Client: How does a nanobody grip a mostly helical surface where hydrophobic side chains lie among arginines, glutamines and acidic residues? That is the problem posed by this site on NblA, the phycobilisome degradation protein of cyanobacteria.

The target sequence is: MLIREIVQQALKTRYLTREAEDQLRQLLRSKYDSQDLQAFMNLQNAVMEGQVQQESRPFLDNLLILRDDKLSCI

The starting nanobody is: EVQLVESGGGVVQPGGSLRLSCAASGFSVSNSALYWYRQAAGIERELIASINPRDAKLYVDSVKGRFTISRDNSENTMYLQMNSLRAEDTGLYYCAAWDLSAPDIFEKYWGQGTLVTVSS

Backbone model:
Amino acid sequence: MLIREIVQQALKTRYLTREAEDQLRQLLRSKYDSQDLQAFMNLQNAVMEGQVQQESRPFLDNLLILRDDKLSCI
Amino acid sequence: EVQLVESGGGVVQPGGSLRLSCAASGFSVSNSALYWYRQAAGIERELIASINPRDAKLYVDSVKGRFTISRDNSENTMYLQMNSLRAEDTGLYYCAAWDLSAPDIFEKYWGQGTLVTVSS
Repeated sequence: MLIREIVQQALKTRYLTREAEDQLRQLLRSKYDSQDLQAFMNLQNAVMEGQVQQESRPFLDNLLILRDDKLSCI
Repeated sequence: EVQLVESGGGVVQPGGSLRLSCAASGFSVSNSALYWYRQAAGIERELIASINPRDAKLYVDSVKGRFTISRDNSENTMYLQMNSLRAEDTGLYYCAAWDLSAPDIFEKYWGQGTLVTVSS
């Protein structure tokens, strides 16, 4: 699986699983082209901007999000 | 504590050469994706070169054939050899890293920069 394919799926679903993150880690250690590097940088930007959630990064607001499912607050 | 420290910047005439160093501590360059960025005054930082643990190297077109990125794992240091320098190469040069063995591969480390001035 190519880096660009993992990135495309994470952007489509707005979610990056631990498994996909591990695949990216392995692929970034191998040979890749500039198109794949650009795809990875796009995913990093999306994660930093909150457009894609990492399974591996605990959200400080996970408890607040669950409370928001029942109440409109925060 | 993670730290990246750039050095080797200075003033040089057009056509001259400089070698930048990026000394890392707190993580291993051998397991990292490593980058050089540059920033001219009033402009956003731009990626100019990258190297990964397998020595896969990528360059933007404006530096291809003039700049060479390299890594010395025993010194835990990355380098940028800059040849045939031009006035448009003037700027602050930063190294950056993703430690691919870290729990979060999107956490990016930055140096503080080293200034390169190319003037006639």

Consultant: A binder has to cover nonpolar surface while finding partners for the polar groups it takes out of water. All the structures and binding effects here come from computed models of the interface, and none is measured. Each mutant is compared with the baseline, the best design so far, and numbering runs sequentially along each chain rather than following an antibody scheme.

Client: What does S to R at position 50, in the binder's CDR2, do?

Consultant: Predicted affinity falls. S50 only grazes target L37, and with arginine the model cannot place the binder reliably. A long, charged side chain may be hard to fit beside that leucine.

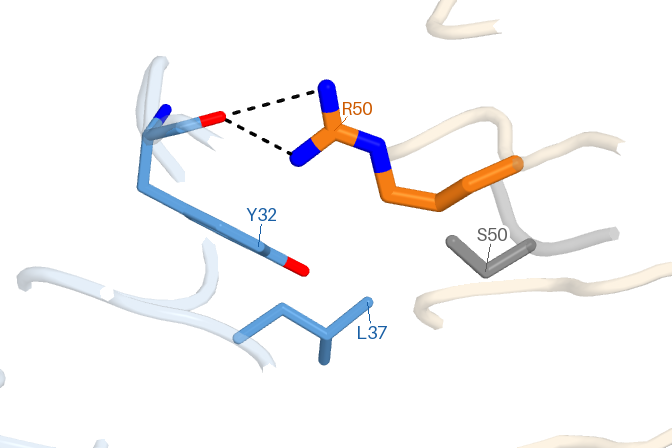
S to R at position 50 near target Y32 and L37, with the old side chain gray, the new one orange and target residues blue. The close-ups each come from a single predicted structure, whose polar contacts are dashed; the discussion ignores those that don't recur across predictions.

Client: And P to E at position 103, in CDR3?

Consultant: Predicted affinity holds steady. The proline brushes target E21 and R25, while the glutamate makes a backbone hydrogen bond to R25. Binder D104 also moves clear of the like charge on target E21, but these differences bring no net benefit.

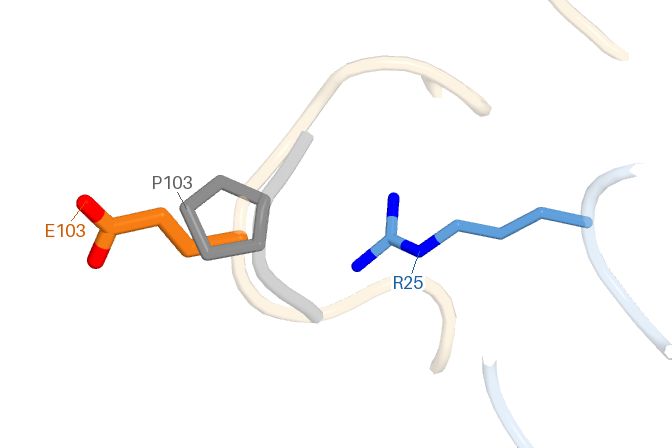
P to E at position 103, with target R25.

Client: What about P to D at position 53?

Consultant: Binding is predicted to stay much the same. Both residues rest against target R29, and aspartate adds a salt bridge to it. However, binder R54 now lies close to that same arginine, and their repulsion may cancel the gain.

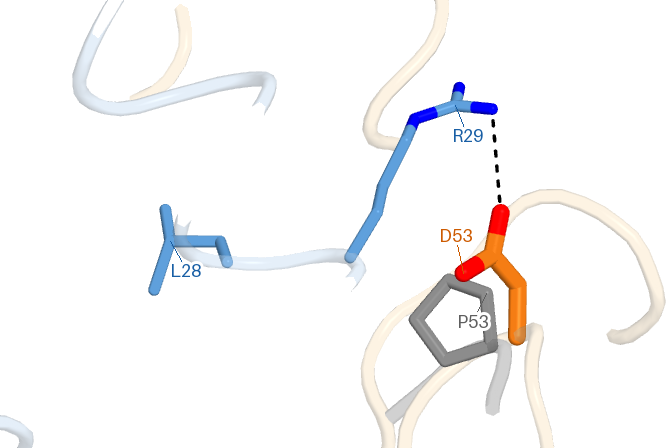
P to D at position 53, beside target L28 and R29.

Client: How does F to L at position 106 fare?

Consultant: It leaves predicted affinity about level, so phenylalanine stays. The ring lies among target L16, F40, L43, Q44, V47 and Q54. Leucine no longer reaches L16 or L43, but keeps the rest, along with the backbone hydrogen bond to Q44.

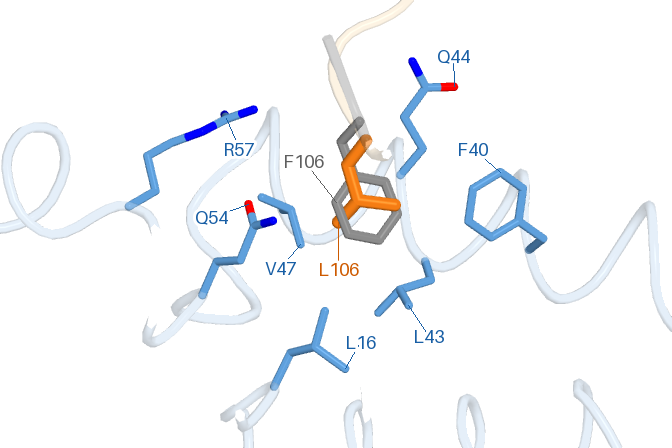
F to L at position 106, among target L16, F40, L43, Q44, V47 and Q54.

Client: What happens with L to W at position 100?

Consultant: That change is predicted to impair binding. L100 fits against target L28 and R29 while its backbone hydrogen bonds to R25 and R29. The mutant has no convincing bound arrangement, perhaps because the large indole cannot fit with the backbone in place.

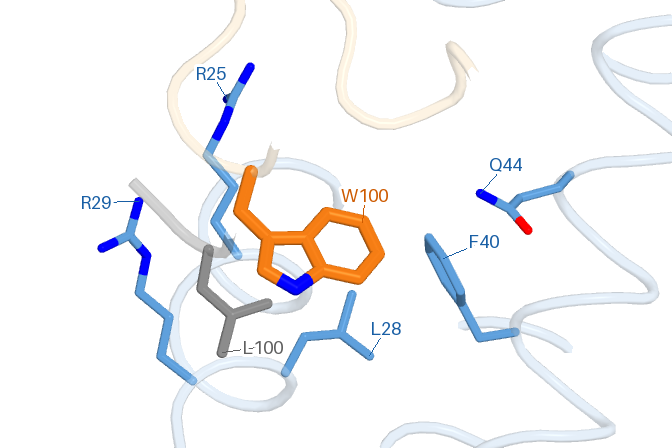
L to W at position 100, with target R25, L28, R29, F40 and Q44.

Client: And next door, S to A at position 101?

Consultant: Predicted affinity hardly moves. Either residue only skims target R25 and R29, so the hydroxyl appears to contribute little.

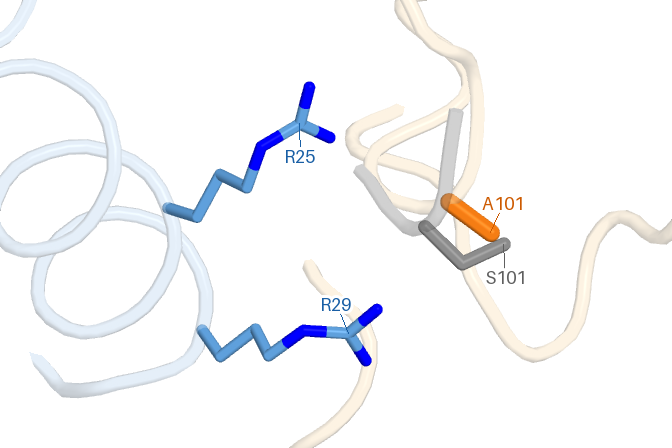
S to A at position 101, near target R25 and R29.

Client: What about N to D at position 31, in CDR1?

Consultant: Predicted affinity rises sharply, and this mutant becomes the baseline. Asparagine scarcely meets target R29, whereas aspartate forms a salt bridge with it. The two side chains are nearly the same size, so the likely benefit is a complementary charge that needs no extra room.

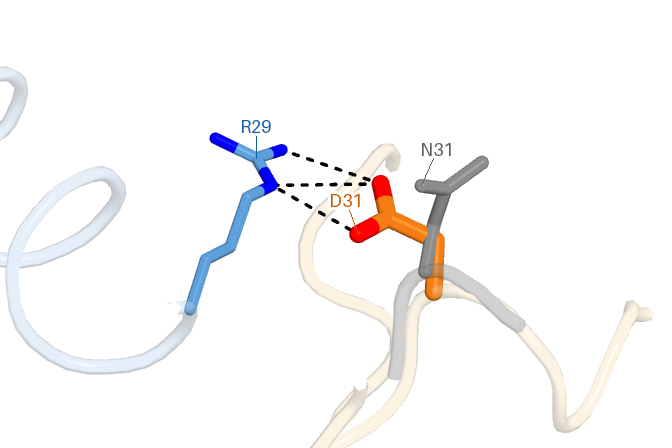
N to D at position 31, with target R29.

Client: With D31 in place, what does N to K at position 52 do?

Consultant: It is predicted to impair binding severely. N52 hydrogen bonds to the backbone of target L28 and S30 and leans on Y32. Lysine yields no dependable model of the complex. It probably cannot reproduce the short amide's bonding geometry, and it brings positive charge to an already basic stretch of the target.

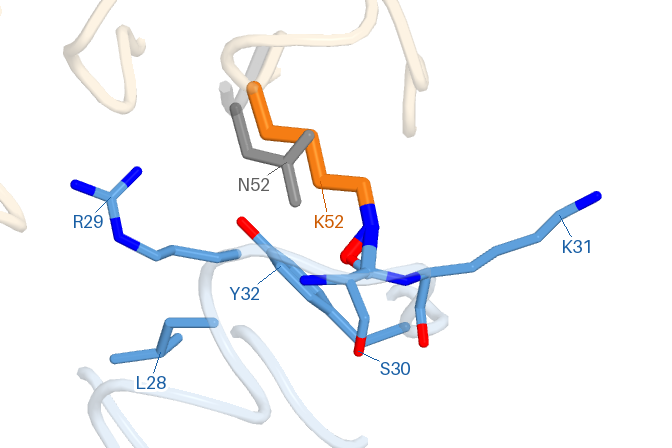
N to K at position 52, alongside target L28 through Y32.

Client: How about P to G at position 103?

Consultant: Predicted affinity drops. In this baseline the proline makes a backbone hydrogen bond to target R25 and touches L63. Glycine keeps the bond but loses the nonpolar contact, and its flexibility may also make the loop costlier to hold in shape.

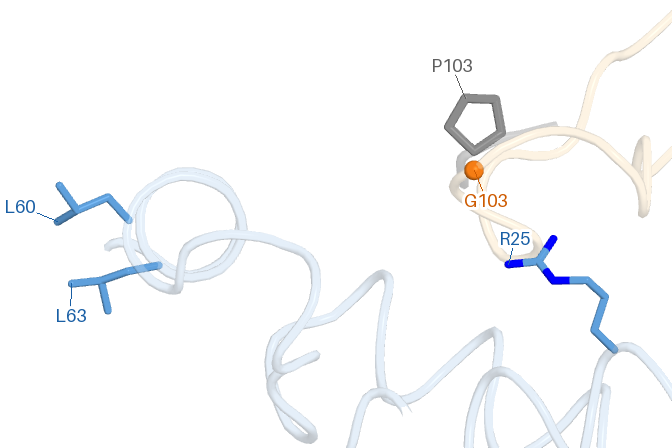
P to G at position 103, with target R25, L60 and L63.

Client: And R to K at position 54?

Consultant: The predicted effect is negligible. Both side chains are long and positive, and both lie against target R29. Binder L58 loses contact with target S34, at no evident cost.

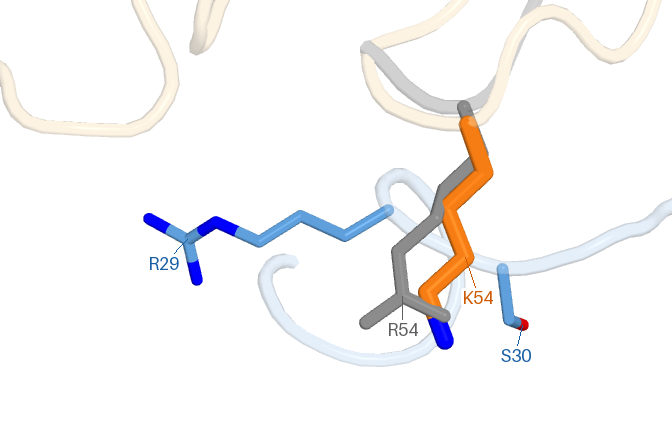
R to K at position 54, near target R29 and S30.

Client: What does F to L at position 106 do on this baseline?

Consultant: Here predicted affinity falls. Leucine again gives up target L16 and L43. Elsewhere, binder I105 gains a backbone hydrogen bond to target E21, and binder L58 parts from target S34. Poorer filling of the hydrophobic patch is a plausible cost, but the same loss is tolerated in the starting design, and the contacts do not clearly explain the difference.

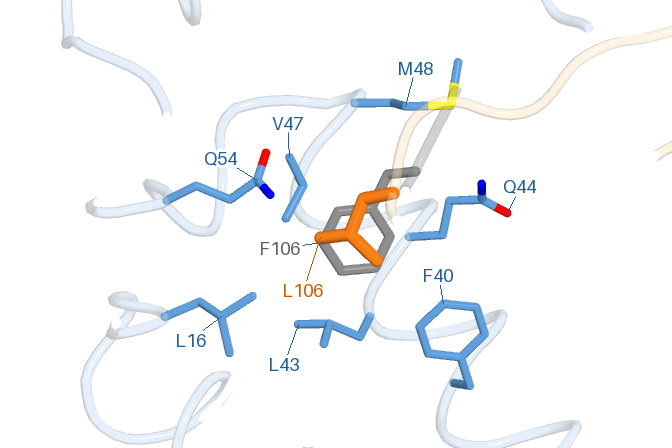
F to L at position 106, among target L16, F40, L43, Q44, V47, M48 and Q54.

Client: What about L to E at position 100?

Consultant: Glutamate is predicted to impair binding. It forms a salt bridge with target R29, but loses leucine's packing and the backbone bonds to R25 and R29. Binder D31 also loses its own bridge to that arginine, and binder N52 its bond to target L28. The new acid seems to compete for a partner that is already engaged.

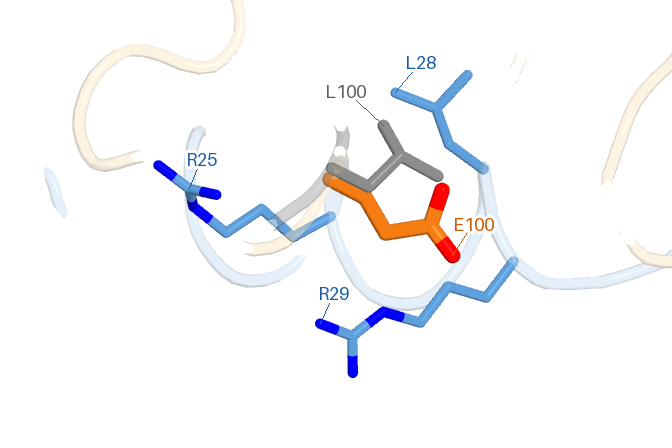
L to E at position 100, with target R25, L28 and R29.

Client: And A to P at position 102?

Consultant: Predicted affinity falls steeply. A102 hydrogen bonds to target R25 through its backbone, and the proline mutant cannot be positioned with any confidence. Proline restricts backbone angles and removes the amide hydrogen, either of which could upset this part of CDR3.

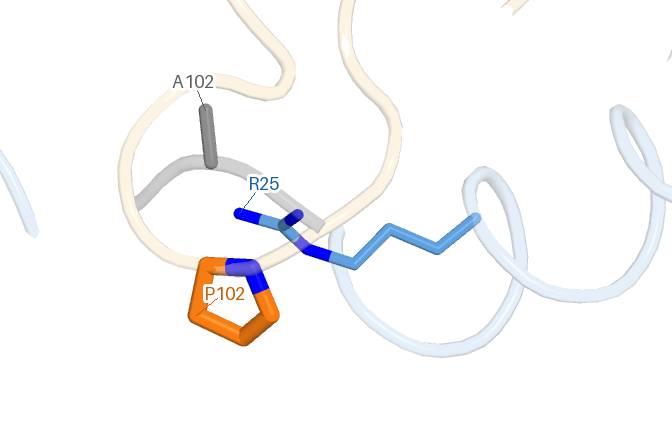
A to P at position 102 near target R25, with the mutant laid onto the baseline's pose.

Client: How does L to F at position 100 compare?

Consultant: Predicted affinity goes down. Phenylalanine keeps the backbone bonds to target R25 and R29 and the packing against L28 and R29, so the contacts alone do not explain it. Together with tryptophan and glutamate, it suggests a preference for a nonpolar side chain of leucine's size and shape.

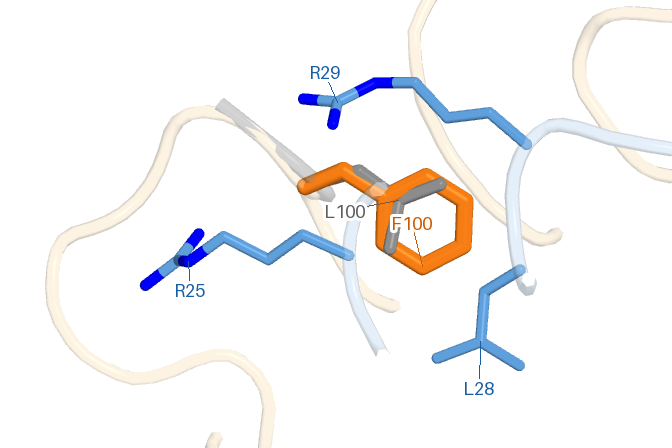
L to F at position 100, with target R25, L28 and R29.

Client: What does W to T at position 98 do?

Consultant: It is predicted to improve binding greatly, and T98 joins D31 in the baseline. Tryptophan lies across target F40, M41 and Q44, while threonine hydrogen bonds to Q44 instead. The loop adjusts too: binder I105 gains a backbone bond to target Q44 and leaves F40, and binder F106 trades target Q54 for E21. The smaller residue may let CDR3 settle more comfortably around the glutamine.

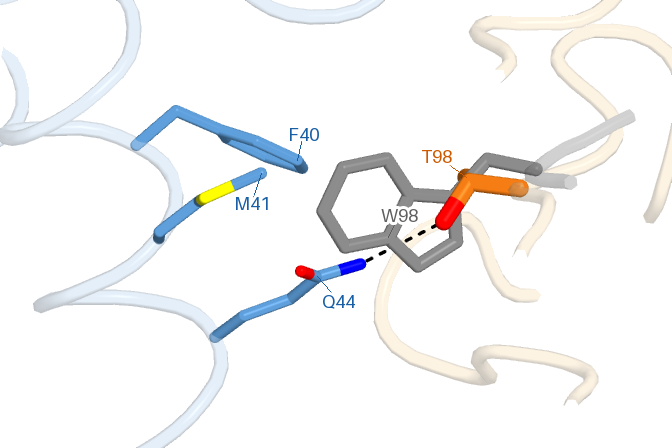
W to T at position 98, with target F40, M41 and Q44.

Client: And A to I at position 33, in CDR1?

Consultant: Predicted affinity rises, so this change is carried forward too. Alanine makes no lasting contact, but isoleucine reaches target L28 and F40, apparently filling a hydrophobic gap. Binder T98 and I105 now meet that phenylalanine as well, binder F106 regains target Q54, and binder D104 is no longer close to target E21.

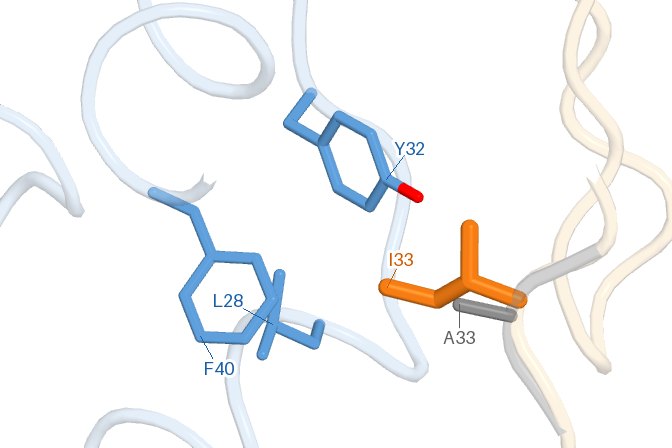
A to I at position 33, with target L28, Y32 and F40.

Client: What about R to G at position 54?

Consultant: Predicted binding is essentially unchanged. Arginine now rests on target S30, whereas glycine makes a backbone-to-backbone hydrogen bond with target R29, against which binder D31 also packs. As with lysine, the result suggests that the arginine side chain is dispensable.

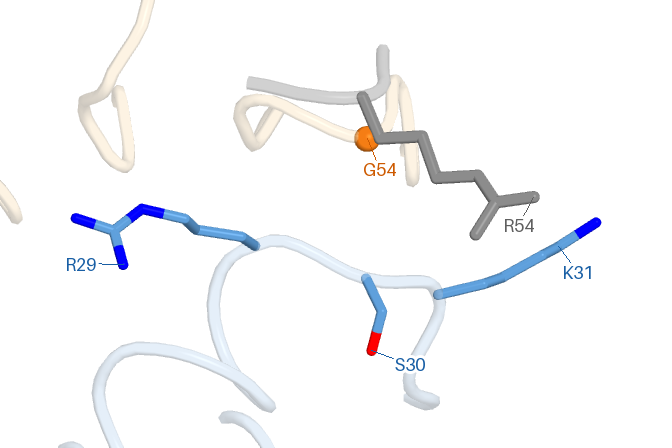
R to G at position 54, beside target R29, S30 and K31.

Client: How does T to V at position 98 fare?

Consultant: Predicted affinity stays about where it is, and threonine remains. Valine loses the packing against target F40 and the hydrogen bond to Q44. Binder I105 also lets go of both, but binder F106 gains a backbone bond to that glutamine and binder K108 comes against it. Since valine does about as well, the advantage over tryptophan probably owes more to size than to the hydroxyl.

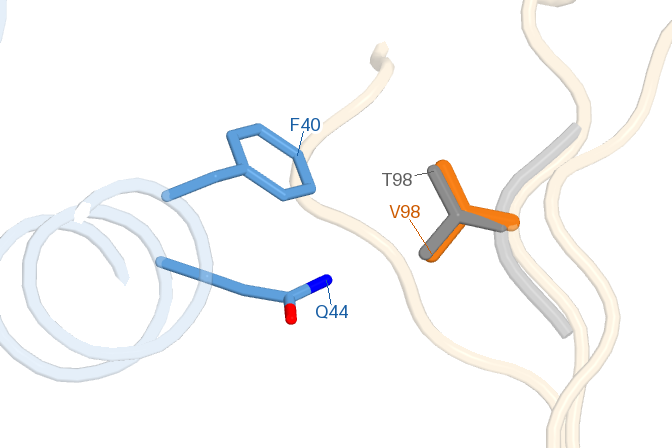
T to V at position 98, with target F40 and Q44.

Client: And I to F at position 105?

Consultant: No real difference in affinity is predicted. Isoleucine contacts target R25 and F40, and phenylalanine extends this to E21, L24 and L28. It loses the backbone bond to target Q44, however, and binder F106 loses target Q54, which may offset the broader coverage.

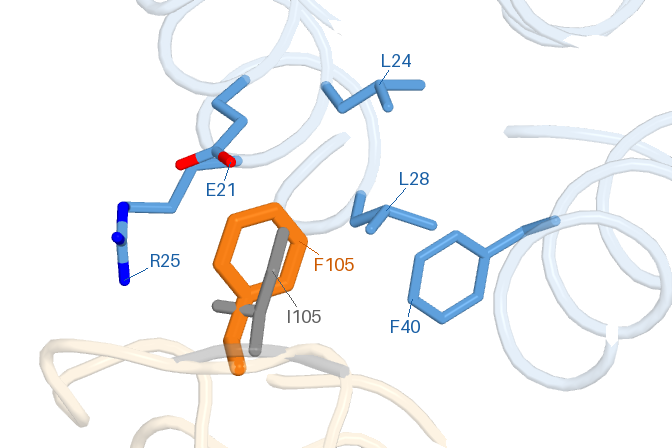
I to F at position 105, among target E21, L24, R25, L28 and F40.

Client: Which design comes out best overall?

Consultant: The one combining N to D at position 31, A to I at position 33 and W to T at position 98. Its predicted affinity is far above that of the start, and its interface is modelled with confidence.

Its sequence is: EVQLVESGGGVVQPGGSLRLSCAASGFSVSDSILYWYRQAAGIERELIASINPRDAKLYVDSVKGRFTISRDNSENTMYLQMNSLRAEDTGLYYCAATDLSAPDIFEKYWGQGTLVTVSS

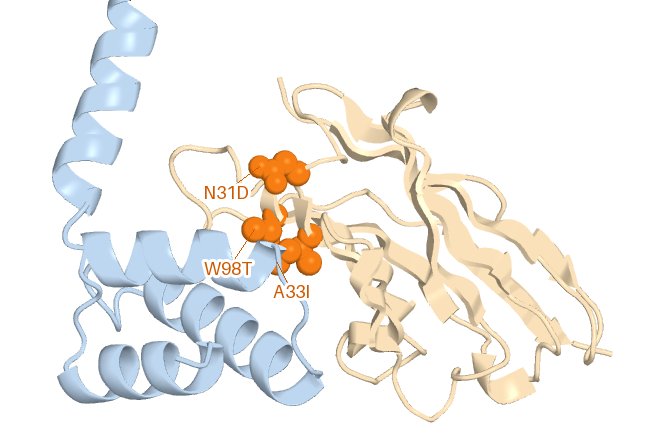
The whole final complex, with the target pale blue, the binder pale orange and the side chains that differ from the start as orange spheres.

Client: So what does this target want from a binder?

Consultant: The predictions favor an acid at binder position 31 to pair with target R29. Placement matters, since an acid reaching the same arginine is neutral from position 53 and harmful from position 100. They also favor nonpolar side chains sized to their surroundings: isoleucine at 33 against target L28 and F40, leucine at 100 against target L28 and R29, and phenylalanine at 106 reaching target L16 and L43. Position 98 is best served by a compact residue such as threonine or valine.

Hydrogen bonds involving backbone appear to hold this arrangement together, so the models favor keeping binder N52 against the target's main chain, and binder L100, A102 and P103 around target R25. Binder positions 54, 101 and 105 tolerate the changes tried. The predictions argue against long positive side chains at 50 and 52, tryptophan at 98, aromatic rings at 100, proline at 102 and glycine at 103.